# Mutational analysis of a nanobody designed against a gamma-glutamyl-gamma-aminobutyrate hydrolase family protein

The target was a gamma-glutamyl-gamma-aminobutyrate hydrolase family protein from Bacillota.

Target sequence: MKCAGIIGRLEDFEDQKKWFVNASYVKAIEALGWSIYPIVSNTSLIHALTICDCLIIPGGYDVQGYYVQEEKRAECTYYASMMDHFDFIVLDAFVKQKKPILGICRGIQIINLYFHGSLLTHMNEKTHAKNHMHSIYFASGSVLTQLYQTPCIVNSYHHQVIGKLGDDLQSLGYSEEMYVEAIAHKKLPILGVQWHPEKMDDDQILPYFFDILCA

Starting nanobody, numbered sequentially along the chain: QVQLVESGGGSVQAGGSLRLSCVASGDDIRKYIMGWFRQAPGKEREGVAALLPRLDSTYYADSVKGRFTVSLDNAKNTVYLQMNSLKPEDTALYYCAANGVYQGGFLDPDDYDYWGQGTQVTVSA

Computed backbone of the complex, before any changes:
Amino acid sequence: MKCAGIIGRLEDFEDQKKWFVNASYVKAIEALGWSIYPIVSNTSLIHALTICDCLIIPGGYDVQGYYVQEEKRAECTYYASMMDHFDFIVLDAFVKQKKPILGICRGIQIINLYFHGSLLTHMNEKTHAKNHMHSIYFASGSVLTQLYQTPCIVNSYHHQVIGKLGDDLQSLGYSEEMYVEAIAHKKLPILGVQWHPEKMDDDQILPYFFDILCA
Amino acid sequence: QVQLVESGGGSVQAGGSLRLSCVASGDDIRKYIMGWFRQAPGKEREGVAALLPRLDSTYYADSVKGRFTVSLDNAKNTVYLQMNSLKPEDTALYYCAANGVYQGGFLDPDDYDYWGQGTQVTVSA
């Protein structure tokens, strides 16, 4: 059975820490004939490296330590450094195994930082605020132009955007403001998108990743 | 790993046609994005056409759209580039290339890991 590792997210709930995976990822991935394996610890990572065929880095809280503290949400501060560190540990392990990797929302940002890129705070852009839709223009000659007509309308859930692209990464698409919204590694099967394909009815990113990059 | 051998180059007068072939061995050509590139004297290598078998699609540079057609013969593990209405500007060394990662820019030579030796096309006025 094909198995996708997915990094769990950590949240405080009523004085307890809980690891979770949003149900939208489970539903979308299982609809493609894949099982999921939550990665929530070093021991689950060790096992995941033996049984998982690919890695999903899901969305989450803003990446800390790379931005001015403009976010005033307490929940962002509670989890940032621990989740940043764990995401990088898991990402590094899967990169070294040369397994396919998909970064979603926060996940594209983690991938970019791993390859020595940077992030910017996108504090005042209403089109990138929660519950807004915006247009994506795919880079000419990118494989994504074969999956979608351009411009593509996607959901928006982020305050941070990619600044400098990391080493060996290339942009596959841009927002109207020319912020990078999709990336690929030039040599490894690593894909990142800034939007949430797992929440879109006519998504083509997940089928492309699972059926083409993971094949 | 895949190995690629081009053939079918030659000299032709403007307005003429040529058909280039790229025979693959060592692996199934359908696993790859297959690209055709060309390099004119004193110019950088540029992407001409791409075939994406797993997405059932093709792509062409603007300079050749409507004149060139890329196709695949699965039985012969071969990609063709049919070149019609040739112009002197099409004179170049033509390369076949394969991209096994199946992502990135499919007209960018840096995304391709496997290359043929090239076949010369000369179009006289």
């Amino acid at each position: 059975m094909k198995c996708a590792g997915i990094i769990g997210r950590l949240e405080d709930f009523e004085d307890q820490k809980k690891w979770f995976v949003n149900a939208s990822y489970v539903k979308a991935i299982e609809a493609l004939g894949w099982s999921i394996y939550p990665i929530v610890s070093n021991t689950s990572l060790i096992h995941a490296l033996t049984i998982c065929d690919c890695l999903i880095i899901p969305g989450g809280y803003d990446v800390q330590g790379y931005y001015v503290q403009e976010e005033k949400r307490a929940e962002c501060t509670y989890y940032a450094s621990m989740m940043d560190h764990f995401d990088f540990i898991v990402l590094d392990a899967f990169v070294k195994q040369k397994k396919p990797i998909l970064g979603i929302c926060r996940g594209i940002q983690i991938i970019n930082l791993y390859f020595h890129g940077s992030l910017l705070t996108h504090m005042n852009e209403k089109t990138h605020a929660k519950n807004h839709m915006h247009s994506i223009y795919f880079a000419s000659g990118s494989v994504l132009t074969q999956l979608y007509q351009t411009p593509c309308i996607v959901n928006s859930y982020h305050h941070q955007v990619i600044g400098k692209l990391g080493d060996d990464l290339q942009s596959l698409g841009y927002s109207e403001e020319m912020y990078v919204e999709a990336i690929a590694h030039k040599k490894l099967p690593i894909l990142g998108v800034q939007w949430h394909p797992e929440k879109m009815d006519d998504d083509q990113i997940l089928p492309y990743f699972f059926d083409i990059l993971c094949a | 790993q895949v190995q690629l051998v081009e053939s079918g180059g030659g000299s032709v007068q403007a307005g003429g046609s040529l058909r280039l072939s790229c025979v693959a061995s060592g692996d199934d050509i359908r696993k790859y994005i297959m690209g055709w590139f060309r390099q004119a004297p004193g110019k950088e290598r540029e992407g001409v056409a791409a075939l994406l078998p797993r997405l059932d699609s093709t792509y062409y540079a603007d300079s050749v759209k409507g004149r060139f057609t890329v196709s695949l013969d699965n039985a012969k593990n071969t990609v063709y580039l049919q070149m019609n209405s040739l112009k002197p500007e099409d004179t170049a060394l033509y390369y076949c290339a394969a991209n096994g990662v199946y992502q990135g820019g499919f007209l960018d030579p840096d995304d391709y890991d496997y290359w043929g030796q090239g076949t010369q096309v000369t179009v006289s006025a």

All structures and outcomes described here were computed predictions, and none was checked by experiment.

(1) The first mutant changed tyrosine 102 to proline in the nanobody's CDR3 loop. Tyr102 had rested against target Ile212 and formed a backbone hydrogen bond with target Tyr208. The mutation was expected to hurt greatly, and the starting design remained the parent sequence. No reliable binding mode emerged, perhaps because proline removed a broad aromatic surface or restricted the loop's shape.

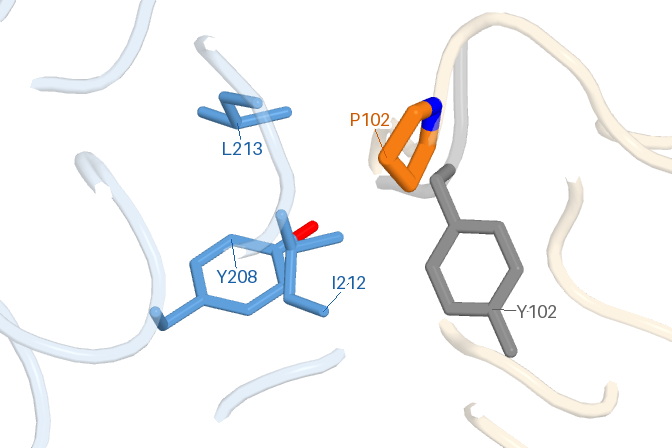
Tyrosine 102 to proline, with the old side chain in gray, the new one in orange, and target Tyr208, Ile212 and Leu213 in blue. These views use one predicted model apiece and draw its polar contacts as dashes; the description keeps to bonds found in a majority of the models.

(2) Two CDR2 mutations came together, arginine 54 to leucine and leucine 55 to phenylalanine. Both original residues had touched target Ile212, with Arg54 also hydrogen-bonding to its backbone and Leu55 reaching target Leu147. A severe loss was predicted, and the pair was dropped. The mutant could not be placed with confidence, so a missing hydrogen bond and crowding by the larger ring both remained possible causes.

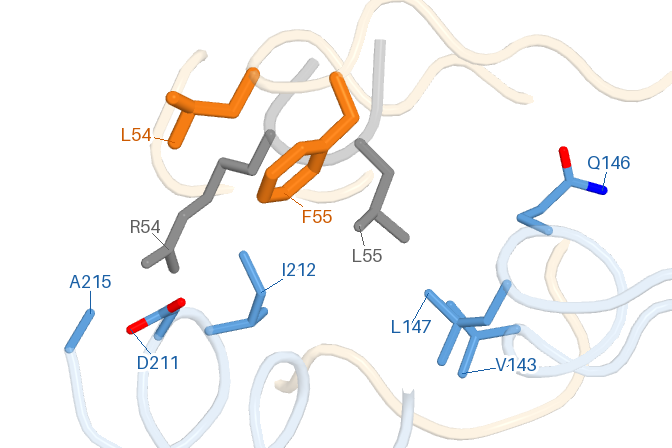
Arginine 54 to leucine and leucine 55 to phenylalanine, overlaid on the parent's pose near target Gln146, Leu147 and Ile212.

(3) Phenylalanine 106 to glycine altered a CDR3 residue that had lain across target Gly141, Ser142, Val143 and Gln146, sharing a main-chain hydrogen bond with Gly141. It was expected to hurt badly and was rejected. No dependable complex was obtained, but the absent side chain and added flexibility plausibly left this stretch of the loop unsupported.

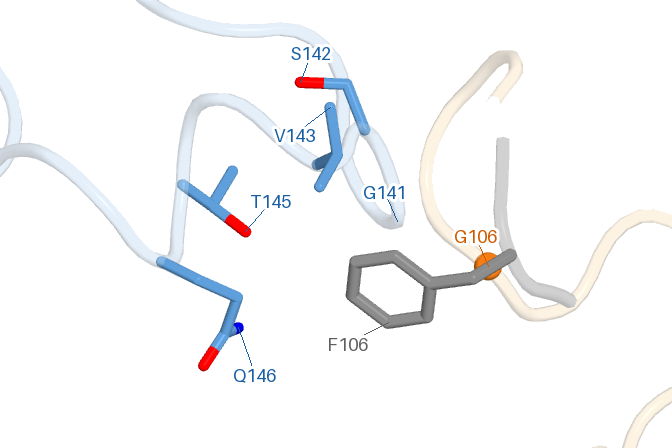
Phenylalanine 106 to glycine, overlaid on the parent's pose beside target Gly141, Ser142, Val143 and Gln146.

(4) Arginine 54 to threonine in CDR2 was combined with glycine 105 to threonine in CDR3. Arg54 had engaged target Ile212, while the Gly105 backbone had hydrogen-bonded to target Gln170. Predicted to hurt substantially, the pair was discarded. The mutant's placement was too uncertain to assign contacts. Loss of Arg54 was shared with the second mutant, although neither isolated its effect.

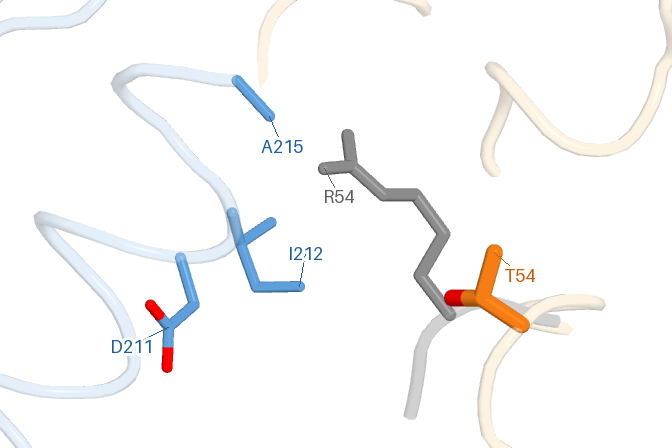
Arginine 54 to threonine, superimposed on the parent's pose near target Asp211, Ile212 and Ala215.

(5) The next mutant carried phenylalanine 106 to leucine and aspartate 110 to glutamate, both in CDR3. Phe106 had covered the target surface around Val143, and the Asp110 backbone had hydrogen-bonded to target Lys187. Together they were expected to help, and this mutant became the parent sequence. Leu106 preserved the phenylalanine's contacts, suggesting that an aromatic ring was unnecessary. Glu110 kept the backbone bond and, presumably through its longer reach, added a salt bridge to target Lys186. Nanobody Tyr59 also settled against target Gly141. Neither mutation could be credited alone.

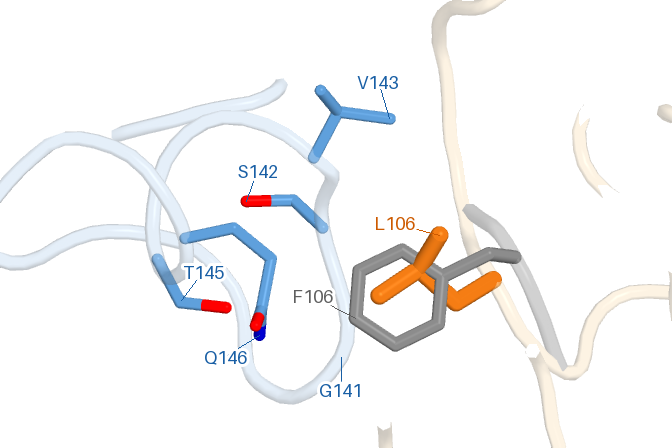
Phenylalanine 106 to leucine beside target Gly141, Ser142, Val143 and Gln146.

(6) Aspartate 111 to arginine reversed the charge of a CDR3 residue hydrogen-bonded to target Gln170. The expected harm was large, and aspartate was retained. Arg111 still bonded to Gln170 but also lay against target Lys186, where repulsion between positive charges probably outweighed the added contact.

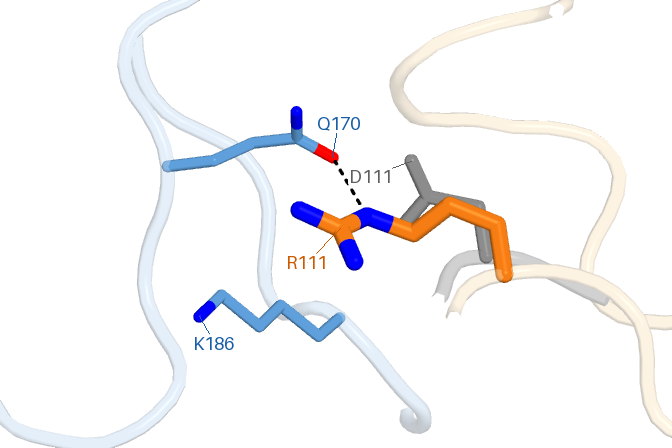
Aspartate 111 to arginine with target Gln170 and Lys186.

(7) Leucine 52 to valine in CDR2 accompanied glutamate 110 to glutamine. Leu52 had only grazed target Gln146, whereas Glu110 had engaged target Lys186 and Lys187. The combination was expected to hurt and was not kept. Val52 made no lasting contact, Gln110 merely brushed Lys187, and nanobody Val101 lost its contact with target Pro189. Either the shorter CDR2 side chain or the missing salt bridge could have loosened the interface.

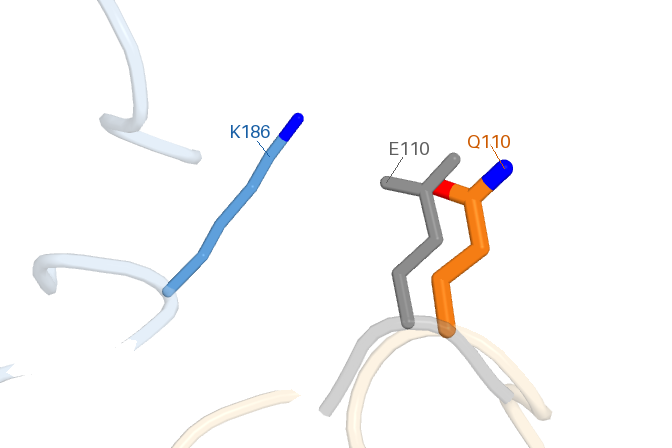
Glutamate 110 to glutamine near target Lys186.

(8) Tyrosine 102 to arginine replaced the ring lying on target Ile212 with a flexible, charged side chain. Predicted binding suffered, so tyrosine stayed. Arg102 maintained the contacts with target Tyr208 and Ile212 and added hydrogen bonds to the target backbone at Ile212, Leu213 and Ala215. Nanobody Val101 and Gln103 gained packing too. However, nanobody Ser57 lost its hydrogen bond to target Gln146, and nanobody Asp113 its salt bridge to target Lys187, suggesting that the local gains disturbed the wider fit.

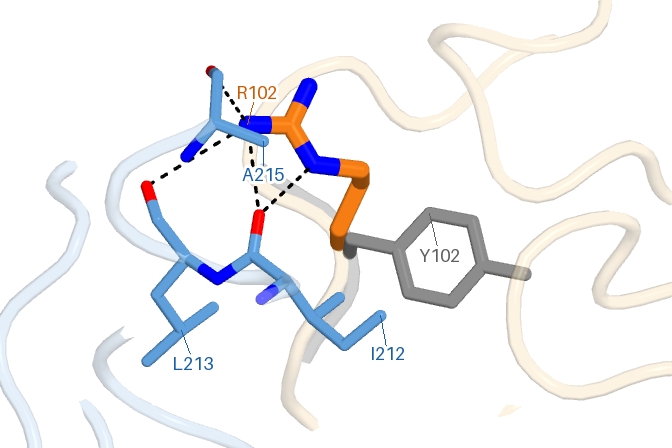
Tyrosine 102 to arginine beside target Ile212, Leu213 and Ala215.

(9) Glycine 105 to leucine introduced a side chain where the parent sequence only skimmed target Gly141, Ser142 and Gln170. This mutation was expected to help greatly and was carried forward. Leu105 packed against Ser142 and Gln170, probably covering surface that glycine had left open, and it may also have steadied CDR3. Although those target residues were polar, their carbon atoms could still support a nonpolar neighbor.

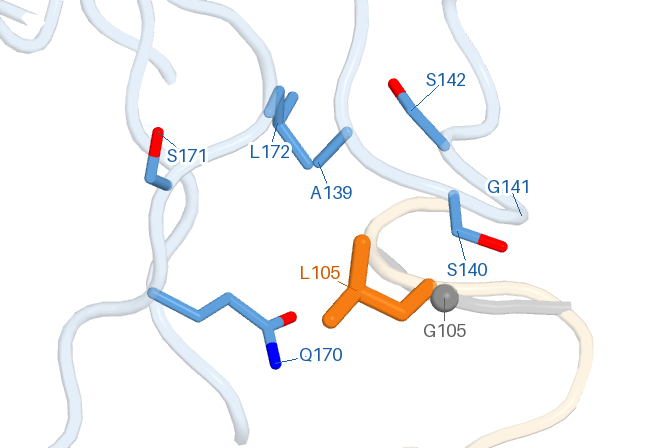
Glycine 105 to leucine among target Gly141, Ser142, Gln170 and Leu172.

(10) In CDR2, leucine 52 to isoleucine was paired with leucine 55 to proline. Leu52 had by now rested on target Gln146, and Leu55 on target Leu147 and Ile212. The pair was expected to hurt severely, and both leucines were kept. Ile52 still met Gln146 and Pro55 still met Leu147, but neither Pro55 nor nanobody Arg54 held on to Ile212. Proline may have reshaped the loop and drawn it off that helix, though its effect was not isolated.

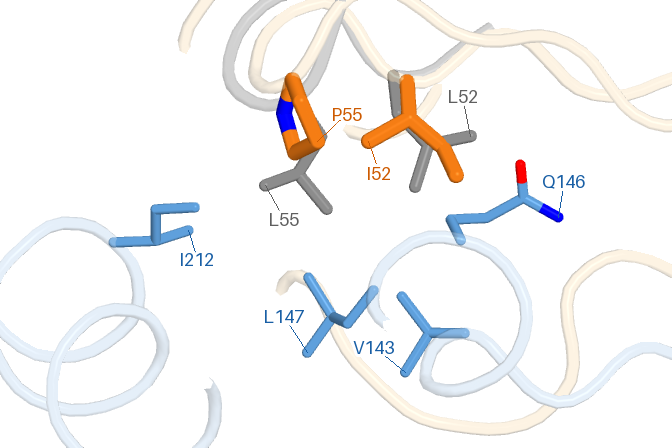
Leucine 52 to isoleucine and leucine 55 to proline with target Val143, Gln146, Leu147 and Ile212.

(11) Tyrosine 102 to proline recurred in the updated parent sequence, where Tyr102 still contacted target Tyr208 and Ile212. It was expected to hurt, less drastically than before, and was rejected. Pro102 retained the backbone hydrogen bond to Tyr208 and touched target Ile212 and Leu213. The contacts therefore did not explain the loss, which may have reflected loop strain or the missing aromatic ring.

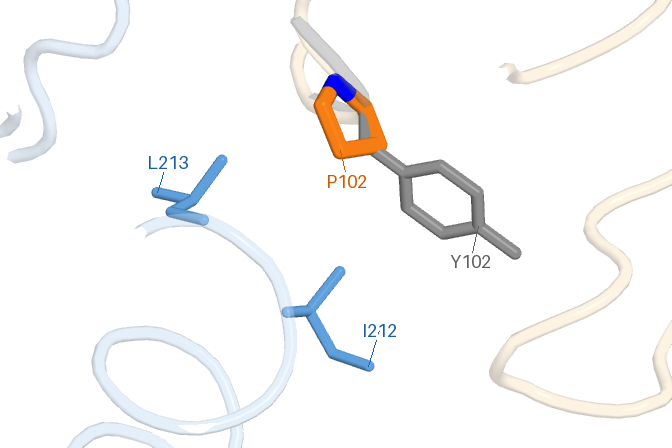
Tyrosine 102 to proline near target Ile212 and Leu213.

(12) Threonine 58 to serine removed a methyl group from a CDR2 residue that had scarcely reached target Gln146. The predicted effect was neutral, and the parent sequence stood. Ser58 remained equally peripheral, so the methyl group apparently contributed little.

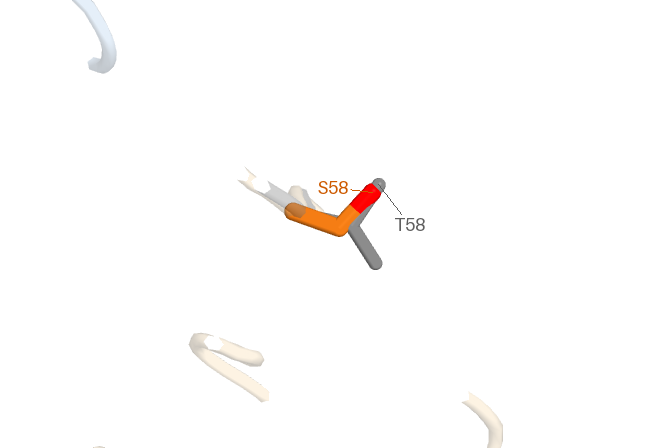
Threonine 58 to serine, with no target residue near enough to be drawn.

(13) Valine 101 to glycine and glutamate 110 to tyrosine were made together in CDR3. Val101 had leaned on target Lys187 and Pro189, while Glu110 had bonded to target Lys186 and Lys187. Expected to hurt, the mutations were set aside. Gly101 only brushed target Leu213, and Tyr110 lay against Lys186 without either polar interaction. Nanobody Gln103 also lost its hydrogen bond to target Ile190, and nanobody Leu105 its packing against target Gln170. The loop seemed to have loosened, through either mutation or both.

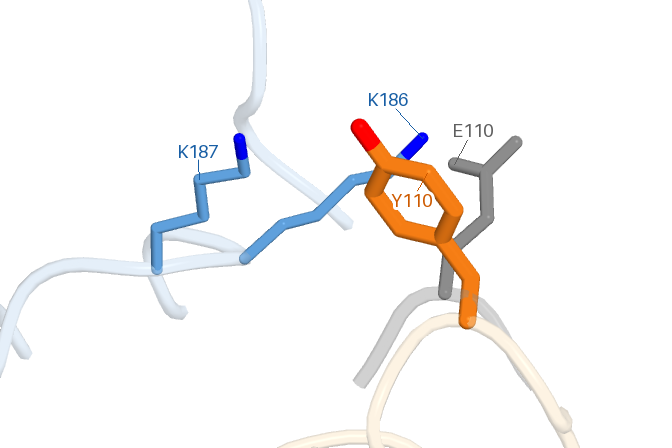
Glutamate 110 to tyrosine beside target Lys186 and Lys187.

(14) Glutamine 103 to leucine changed a CDR3 residue that had touched target Ala184 and Leu213 and hydrogen-bonded to the target backbone at His185, Leu188 and Ile190. The mutation was expected to help, and it entered the parent sequence. Leu103 gave up those bonds and nestled among target Ala184, Pro189, Leu191, Tyr208 and Leu213. This largely hydrophobic pocket probably suited leucine better than an amide, whose hydrogen bonds had to repay the cost of leaving water.

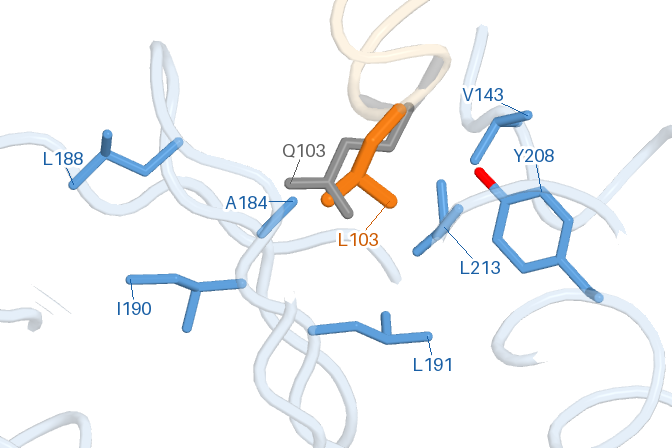
Glutamine 103 to leucine among target Ala184, Leu191, Tyr208 and Leu213.

(15) Glutamate 110 to glutamine, now on its own, removed the charge that had paired with target Lys186. It was expected neither to help nor to hurt, and glutamate stayed. Gln110 hydrogen-bonded to Lys186 and kept the backbone bond to target Lys187, so a neutral partner appeared sufficient. This cast suspicion on Val52 in the seventh mutant, although the parent sequence had since changed.

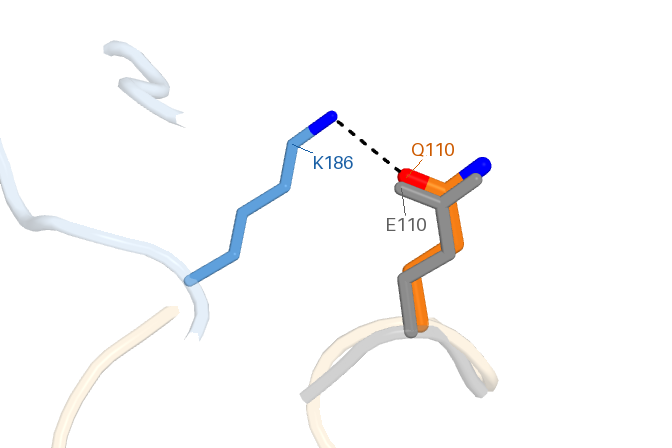
Glutamate 110 to glutamine with target Lys186.

(16) Glutamate 110 to threonine put a shorter, uncharged residue in place of the salt-bridge partner of target Lys186. Predicted binding was essentially unchanged, and the mutation was not adopted. Thr110 formed a hydrogen bond to Lys186 and preserved the backbone bond to target Lys187, again suggesting that a polar contact could stand in for the charge pair.

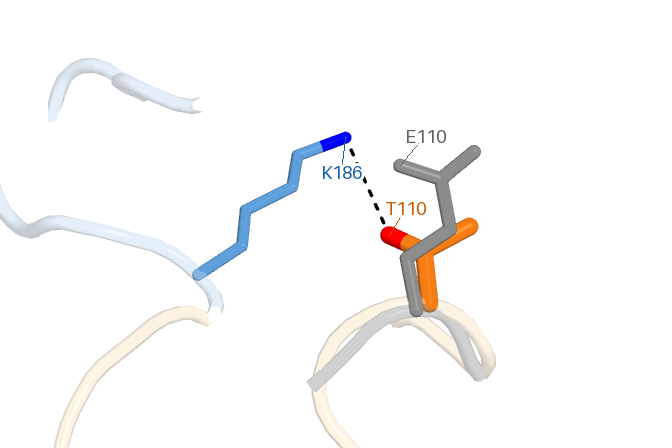
Glutamate 110 to threonine with target Lys186.

The best design was the fourteenth mutant, which carried glutamine 103 to leucine, glycine 105 to leucine, phenylalanine 106 to leucine and aspartate 110 to glutamate. It was predicted to bind far better than the starting nanobody, and its interface was modeled with confidence.

Final sequence: QVQLVESGGGSVQAGGSLRLSCVASGDDIRKYIMGWFRQAPGKEREGVAALLPRLDSTYYADSVKGRFTVSLDNAKNTVYLQMNSLKPEDTALYYCAANGVYLGLLLDPEDYDYWGQGTQVTVSA

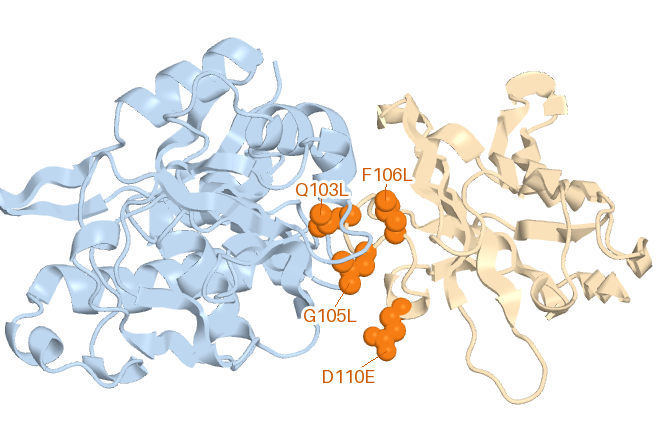
The whole final complex, with the target in pale blue, the nanobody in pale orange and the side chains that differ from the start as orange spheres.

Overall, the predictions favored a hydrophobic CDR3 core held by backbone hydrogen bonds. The clearest evidence supported leucine at nanobody position 103, in the pocket around target Ala184, Leu191 and Leu213, and leucine at 105, against target Ser142 and Gln170. Between them, Gly104 bonded to the backbone of target Val143. Position 106 suited a substantial nonpolar side chain, either leucine or phenylalanine, and tyrosine was the best residue tried at 102. In CDR2, the predictions supported keeping Arg54 and Leu55 against target Ile212, although these were only changed in double mutants. Near target Lys186 and Lys187, acidic or neutral polar residues were favored: glutamate, glutamine and threonine served comparably at 110, alongside Asp111 and Asp113. The changes to avoid were proline or arginine at 102, glycine at 106, arginine at 111 and, less certainly, proline at 55, glycine at 101 and valine at 52.